The binder covers a largely hydrophobic, helical surface near the start of the target chain, edged with polar side chains, and reaches a second patch where aromatic and basic residues lie together. The target is a transcriptional regulator containing an amidase domain, from Cyanophyceae, and the sequence shown may be just one of its domains.

Target sequence: MRHLIVQLLEGMKTTGPVEQLYTDSFLNAVAVHLLKNHVACKRDIPDYDGGLSRYQLRRTIDYIRTHLDQDIKLADLAELLGMSQYYFCRLFRQSMGVPPYKYIIQQRVEQAKWLLRQPQKISIAAIALECGFANQSALNKHFRNLTGTTPNAYRKRL

Starting design, a 90-residue minibinder: SEEEEVKLLAGVVIFLYFQRALNTTNSEIIWESYQLAEEVAEKFFPKLEDEILKIFLYANNGNIEEYEKGIEELIKKDPILKEAYELVKQ

In silico complex, binder last:
Amino acid sequence: MRHLIVQLLEGMKTTGPVEQLYTDSFLNAVAVHLLKNHVACKRDIPDYDGGLSRYQLRRTIDYIRTHLDQDIKLADLAELLGMSQYYFCRLFRQSMGVPPYKYIIQQRVEQAKWLLRQPQKISIAAIALECGFANQSALNKHFRNLTGTTPNAYRKRL
Amino acid sequence: SEEEEVKLLAGVVIFLYFQRALNTTNSEIIWESYQLAEEVAEKFFPKLEDEILKIFLYANNGNIEEYEKGIEELIKKDPILKEAYELVKQ
């Protein structure tokens, strides 16, 4: 085990695109190795079948929609449904095909698109904050990831 | 012991996933990393799993103050995680 730790830590010190790819792949491989030695732990979670109920899912989506401009904590969503954060994340992912974090970001980008269409030319920085992003840099990164273009370029095409 | 060395490796893996979360916005990479971090945390640090996953999300969201406070609290609760953090921090 110490040999794997040393190799992981030495990989952190290297730079370059090839070395980065190797280090990234090695980290995932080590994680999988740890999990393969204890495969039975995953089978011991007996109680999720089919994800969140229709009622639970609707409550979650409604909460996210109405609090989108605020910090949405996984603890708040889990408490809404009376379950642990871990259990909530698993059931939500099973229902929606994405984790809650990714769903929230997707909804924030959709709201940003809506604000970009408005006649009043709200600044990109103001749109970021109104959609619940920490700053304009966060909006720019996620918007480009999901849409393939920047918020500025998107607005110019309208 | 061998058991402690395996947990130490798991702790190092978790902290390296935190660093990936800080530096990556690609959603496929983040989703995959979150799943692996979740499973490793469940298996080796089950009482701290919720804290570990919260720290991951703070890192990816750019919530640096919450991220740093979360690590500080996490390492107070488990000496193996403290040792793993010190190894990664070097």

All structures and binding effects here are model predictions, so experiments could show something different.

Binder helix 1 initially lies along target I5, L27, A31 and L34, helix 2 covers target L35, and helix 3 touches target L74 and Y101. Each mutant is made from the working design, the best one so far, and every replacement is in the binder.

Q: What do L8->I, Q19->E and R20->L, all in helix 1, do together?

A: They are predicted to weaken binding greatly and are dropped. Binder R20 had formed a salt bridge with target D24 and hydrogen bonds to target N28 and the D24 backbone, none of which a leucine side chain can supply. That loss is a plausible cause, but the mutant cannot be placed reliably, and the changes beside target I5 and M12 may contribute.

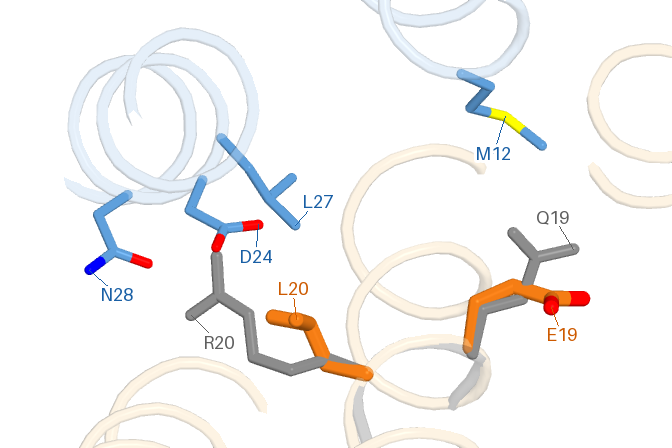
R20->L and Q19->E are laid onto the earlier pose near target M12, D24, L27 and N28, with old side chains gray, new ones orange and target residues blue. In every panel, a dashed line is a polar contact in that particular model; the description keeps to bonds found in a majority of the models.

Q: How does the design respond to L9->M in helix 1 and L57->Y in helix 3?

A: The pair is expected to hurt, so it is discarded. Binder M9 retains leucine's contacts with target L4, I5, V30 and L34 and adds target M1. Binder Y57, however, loses the packing on target L74 and Y101, perhaps because its hydroxyl suits that spot poorly.

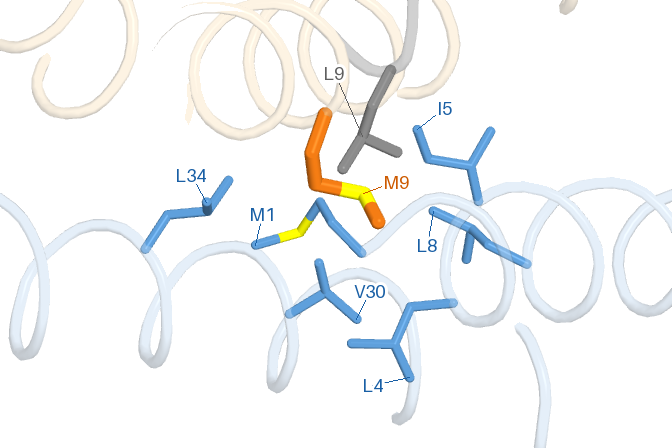
L9->M is shown among target M1, L4, I5, L8, V30 and L34.

Q: What follows from E5->Q, I30->L, V40->I and F44->I?

A: Predicted binding hardly changes, and the working design stays. Binder Q5 still meets target M1, and binder I40 still covers target A31 and L35. The smaller I44 only grazes target L34 and H38, where phenylalanine packed. As the binder shifts, new contacts with target Q85 and Y86 may offset the hydrogen bonds lost by binder K43.

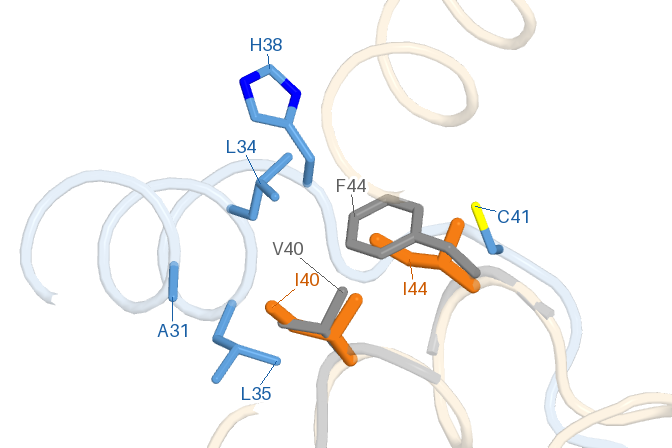
V40->I and F44->I appear by target A31, L34, L35 and H38, with the old binder overlaid on the new pose.

Q: What happens with two methionines, R20->M and L57->M?

A: Binding is predicted to be severely impaired, and neither is kept. No dependable pose emerges. Methionine could plausibly stand in for leucine against target L74 and Y101, but it cannot reproduce arginine's bonds to target D24 and N28, so suspicion again falls on binder position 20.

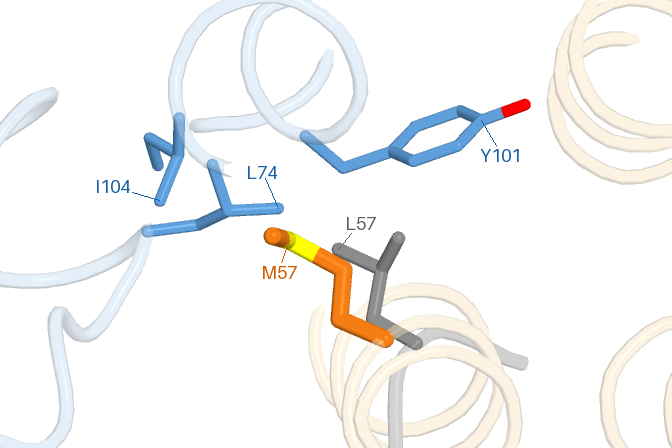
L57->M is shown with target L74, Y101 and I104.

Q: How do V13->M, E32->A, E42->F and E83->L fare?

A: This set is expected to hurt badly and is rejected. Binder V13 sat among target L27, A31 and L34, where methionine may be too long, and E83->L removes a salt bridge to target R2. Without a trustworthy pose, both explanations remain tentative.

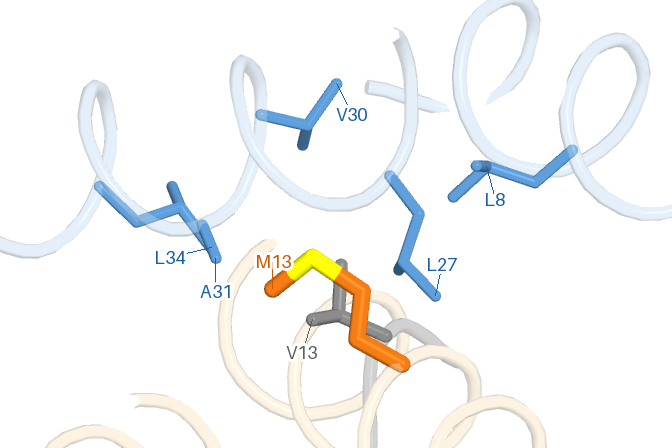
V13->M is drawn among target L8, L27, V30, A31 and L34.

Q: What is the effect of E5->Q, L9->E and E42->Q?

A: The mutant is predicted to weaken binding and is set aside. In a shifted pose, binder E9 hydrogen-bonds to the backbone of target R2 but gives up leucine's packing on target L4, V30 and L34. Putting a charge in this nonpolar patch probably costs more than the new bond, or binder Q42's contact with target R43, returns.

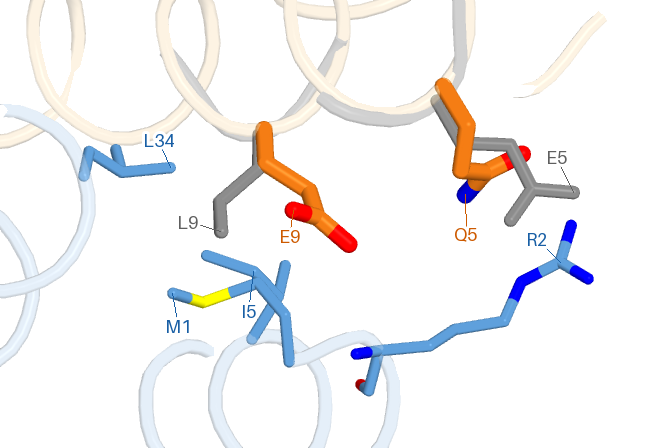
L9->E and E5->Q appear near target M1, R2, I5 and L34, with the old binder laid onto the new pose.

Q: Where do V6->I, T25->S and Q35->D leave the design?

A: Expected binding stays about level, so none is adopted. The pose moves, and binder I6 adds target H38 to its contact with target M1, while loop residue S25 loses threonine's contact with target K141. These small changes may cancel or simply matter little.

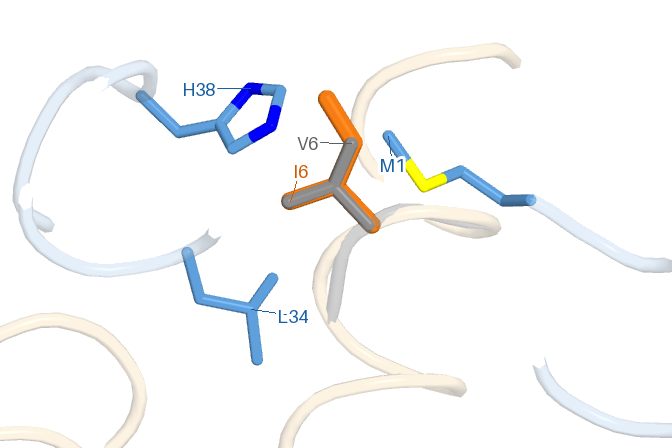
V6->I is shown by target M1, L34 and H38, with the old binder superposed on the new pose.

Q: What comes of V13->A, E32->H, Q35->I and F44->L?

A: Together they are predicted to impair binding and are not retained. The mutant's placement is uncertain. Alanine may underfill valine's space among target L27, A31 and L34, and leucine offers less surface than phenylalanine to target L34 and H38, although isoleucine was tolerated there.

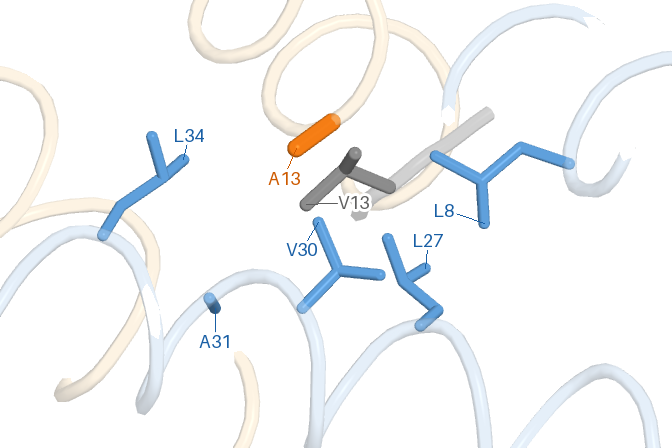
V13->A is shown with target L8, L27, V30, A31 and L34.

Q: How do Y17->F in helix 1 and W31->M in helix 2 affect binding?

A: No appreciable change is predicted, and the starting design remains in place. Binder F17 still rests on target L27 and A31 but lacks the hydroxyl that bonded to target N28. Binder M31 reaches target K73, L74 and Y101, whereas tryptophan had no stable contact. A gain may be balancing a loss.

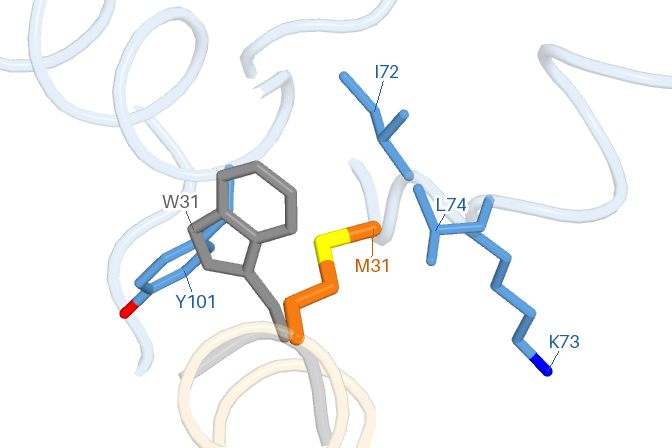
W31->M appears beside target I72, K73, L74 and Y101, with the old binder overlaid on the new pose.

Q: What about V6->T, W31->M, L57->F and I64->M?

A: This combination is predicted to strengthen binding and becomes the working design. Binder M31 lies against target L74, Y101 and I104. Binder F57 keeps target L74 and trades target Y101 for Q85, Y86 and C89, while binder S27 and E28 also gain contacts. Binder T6 moves from target M1 to H38, and M64 stays off the interface. Fuller hydrophobic coverage of the second patch is the likely benefit, though no replacement is isolated.

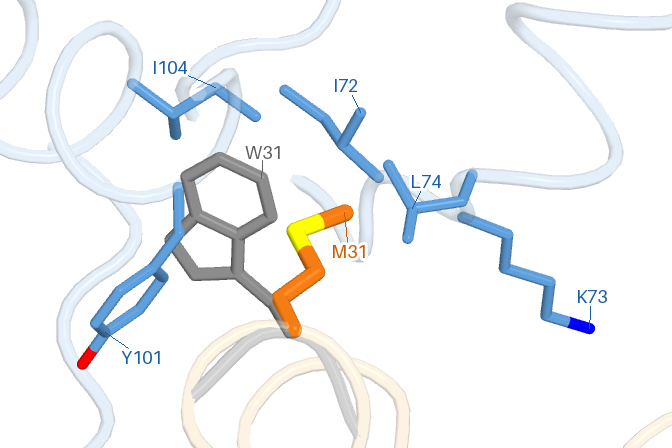
W31->M is drawn with target L74, Y101 and I104, the old binder laid onto the new pose.

Q: What results from L36->W in helix 2 and L53->F in helix 3?

A: Weaker binding is predicted, so both leucines stay. Binder W36 leaves target N28 for A31, V32 and L35, and binder F53 only brushes target Y86, which leucine packed against. Binder S27 and E28 lose contacts with target K73 and Y101, suggesting that the added bulk disturbs the fit nearby.

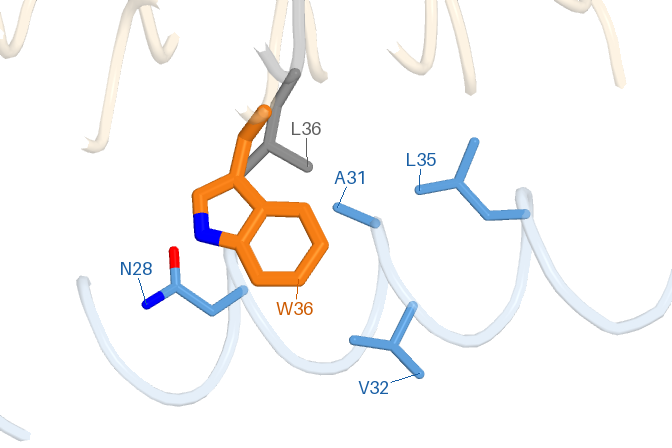
L36->W is shown beside target N28, A31, V32 and L35.

Q: How does a mutant with E28->D, D50->E, L53->F and F57->G compare?

A: These replacements are expected to hurt and are abandoned. The binder shifts, and its shorter D28 no longer reaches target Y101. Binder E50 loses aspartate's hydrogen bonds to target Y48 and Y86 and its salt bridge to target R90, while F53 and G57 make no lasting contact. Any of these losses could matter, and conserving charge does not preserve the bonds here.

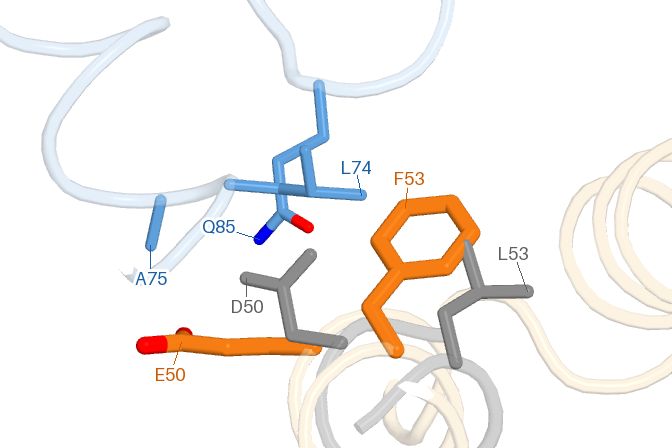
D50->E and L53->F appear with target L74, A75 and Q85, the old binder superposed on the new pose.

Q: What do F44->M in helix 2 and L53->Q in helix 3 bring?

A: They are predicted to impair binding and go no further. The pose shifts, with binder M44 keeping target H38 but losing L34, and binder Q53 leaving target Y86. Since polar glutamine and bulky phenylalanine both lose that packing, leucine may offer the size and character that suit position 53.

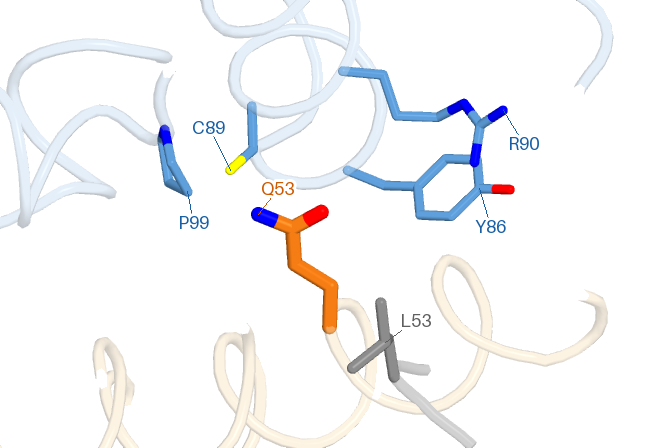
L53->Q is drawn near target Y86, C89, R90 and P99.

Q: How do Q19->K in helix 1 and Q35->S in helix 2 turn out?

A: The pair is expected to help and is carried forward. Binder K19 rests on target M12, probably through its long carbon chain, where glutamine had no consistent contact. Binder S35 keeps the contact with target P99. Elsewhere, binder T6 and L87 pick up target M1 and L9, while binder E28 loses its hydrogen bond to target Y101. Either replacement could be responsible.

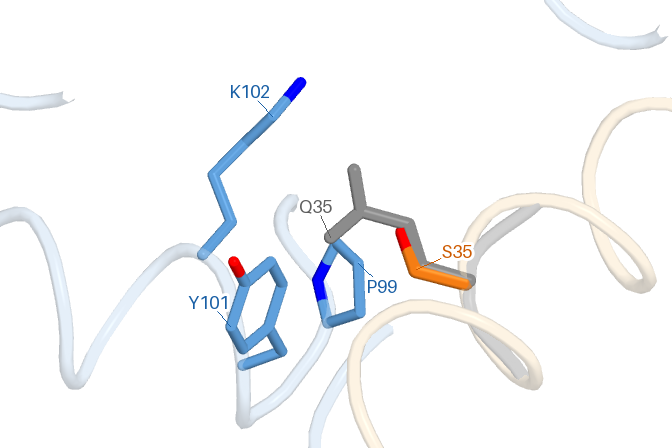
Q35->S is shown with target P99, Y101 and K102.

Q: What is the outcome of R20->K, Y34->E and E39->R?

A: The trio is predicted to weaken binding and is dropped. In the shifted pose, binder K20 touches target D24 but forms none of arginine's bonds to it or to target N28, suggesting that positive charge alone cannot replace the branched guanidinium group. Binder E34 also loses tyrosine's packing on target C89, while binder R39 stays on target L35.

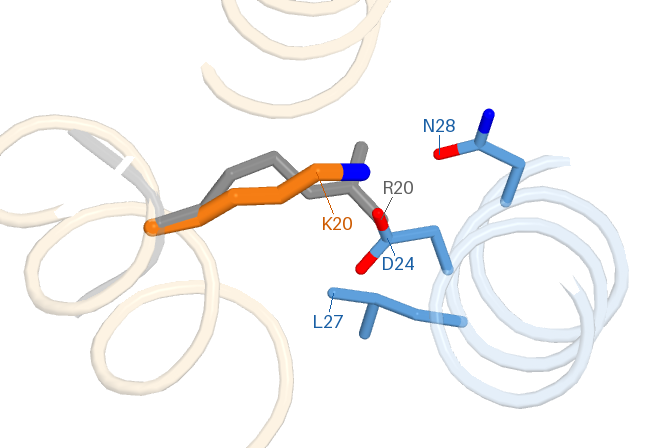
R20->K appears by target D24, L27 and N28, with the old binder overlaid on the new pose.

Q: What happens with E49->A in helix 3, plus E66->K and I71->V in helix 4?

A: Binding is predicted to improve, and all three join the working design. Alanine gives up binder E49's salt bridges to target R90 and R93, while binder E42 gains one to R90. The helix 4 positions have no regular target contact before or after. Less crowding among acidic side chains may help, but the contacts do not clearly explain the result.

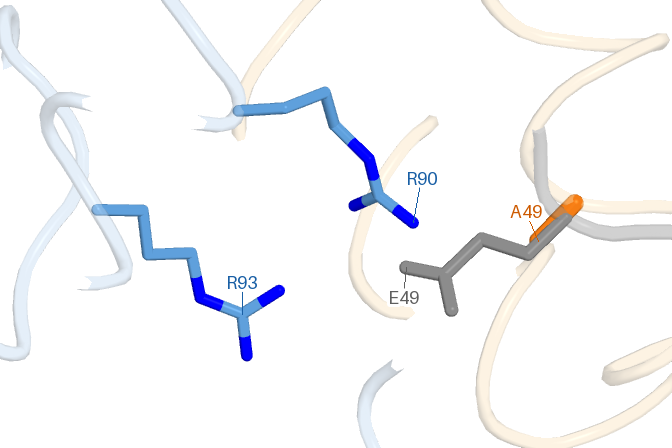
E49->A is shown beside target R90 and R93.

Q: How do E5->A in helix 1 and E32->R in helix 2 perform?

A: They are expected to hurt, so both glutamates remain. Binder A5 still contacts target M1, and binder R32 still contacts target Y101. The arginine, however, brings a positive charge close to target K141, making repulsion a reasonable explanation.

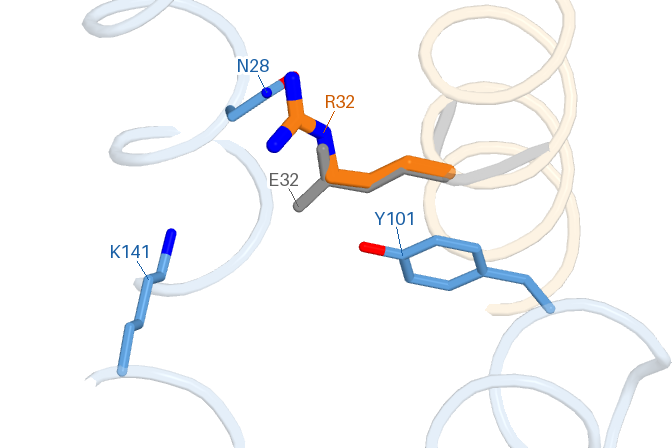
E32->R is drawn with target N28, Y101 and K141.

Q: What do T6->I, F57->L and E65->K do?

A: They are predicted to weaken binding sharply and are rejected. Binder I6 keeps target M1, and K65 lies off the interface. Binder L57 holds target Q85 and Y86 but loses L74 and C89, and binder E38, E42 and L53 lose contacts with target R90. Removing the ring is the likeliest cause, though that does not explain why the earlier mutant with glycine here suffers less.

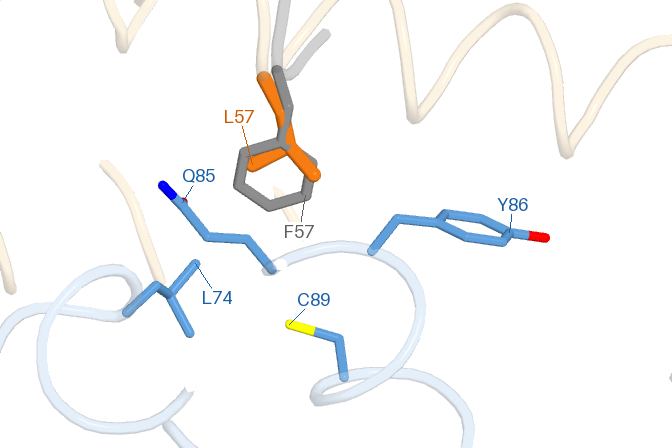
F57->L is shown among target L74, Q85, Y86 and C89.

The best design overall carries V6->T, Q19->K, W31->M, Q35->S, E49->A, L57->F, I64->M, E66->K and I71->V. It is predicted to bind far better than the starting design, and its interface is modelled with confidence.

Final sequence: SEEEETKLLAGVVIFLYFKRALNTTNSEIIMESYSLAEEVAEKFFPKLADEILKIFFYANNGNMEKYEKGVEELIKKDPILKEAYELVKQ

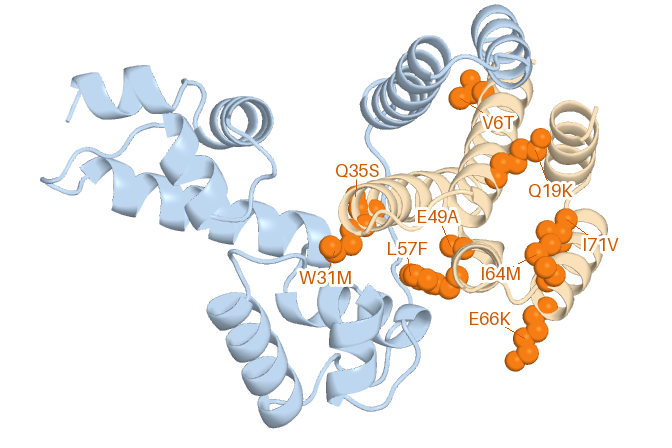
The whole final complex is shown with the target pale blue, the binder pale orange and side chains that differ from the start as orange spheres.

The predictions favor a binder that covers both target patches, although each residue preference is inferred from combined replacements. On the first patch, they favor nonpolar side chains at binder L9, V13, L16, V40 and F44, facing the surface formed by target I5, L27, A31, L34 and L35. At its polar edge, they favor arginine at binder position 20, linking target D24 and N28.

On the second patch, they favor flexible binder M31 against target L74, Y101 and I104, together with aromatic binder F57 against target L74, Q85, Y86 and C89. Binder L53 and the short acid D50 engage target Y86, while binder E38 and E42 complement target R90 and R93.

The predictions disfavor mutants that replace binder R20, put a charge at position 9, resize V13, add bulk at 36 and 53, or place a positive side chain near target K141. They also disfavor tyrosine at binder position 57, or a smaller residue there once phenylalanine is in place.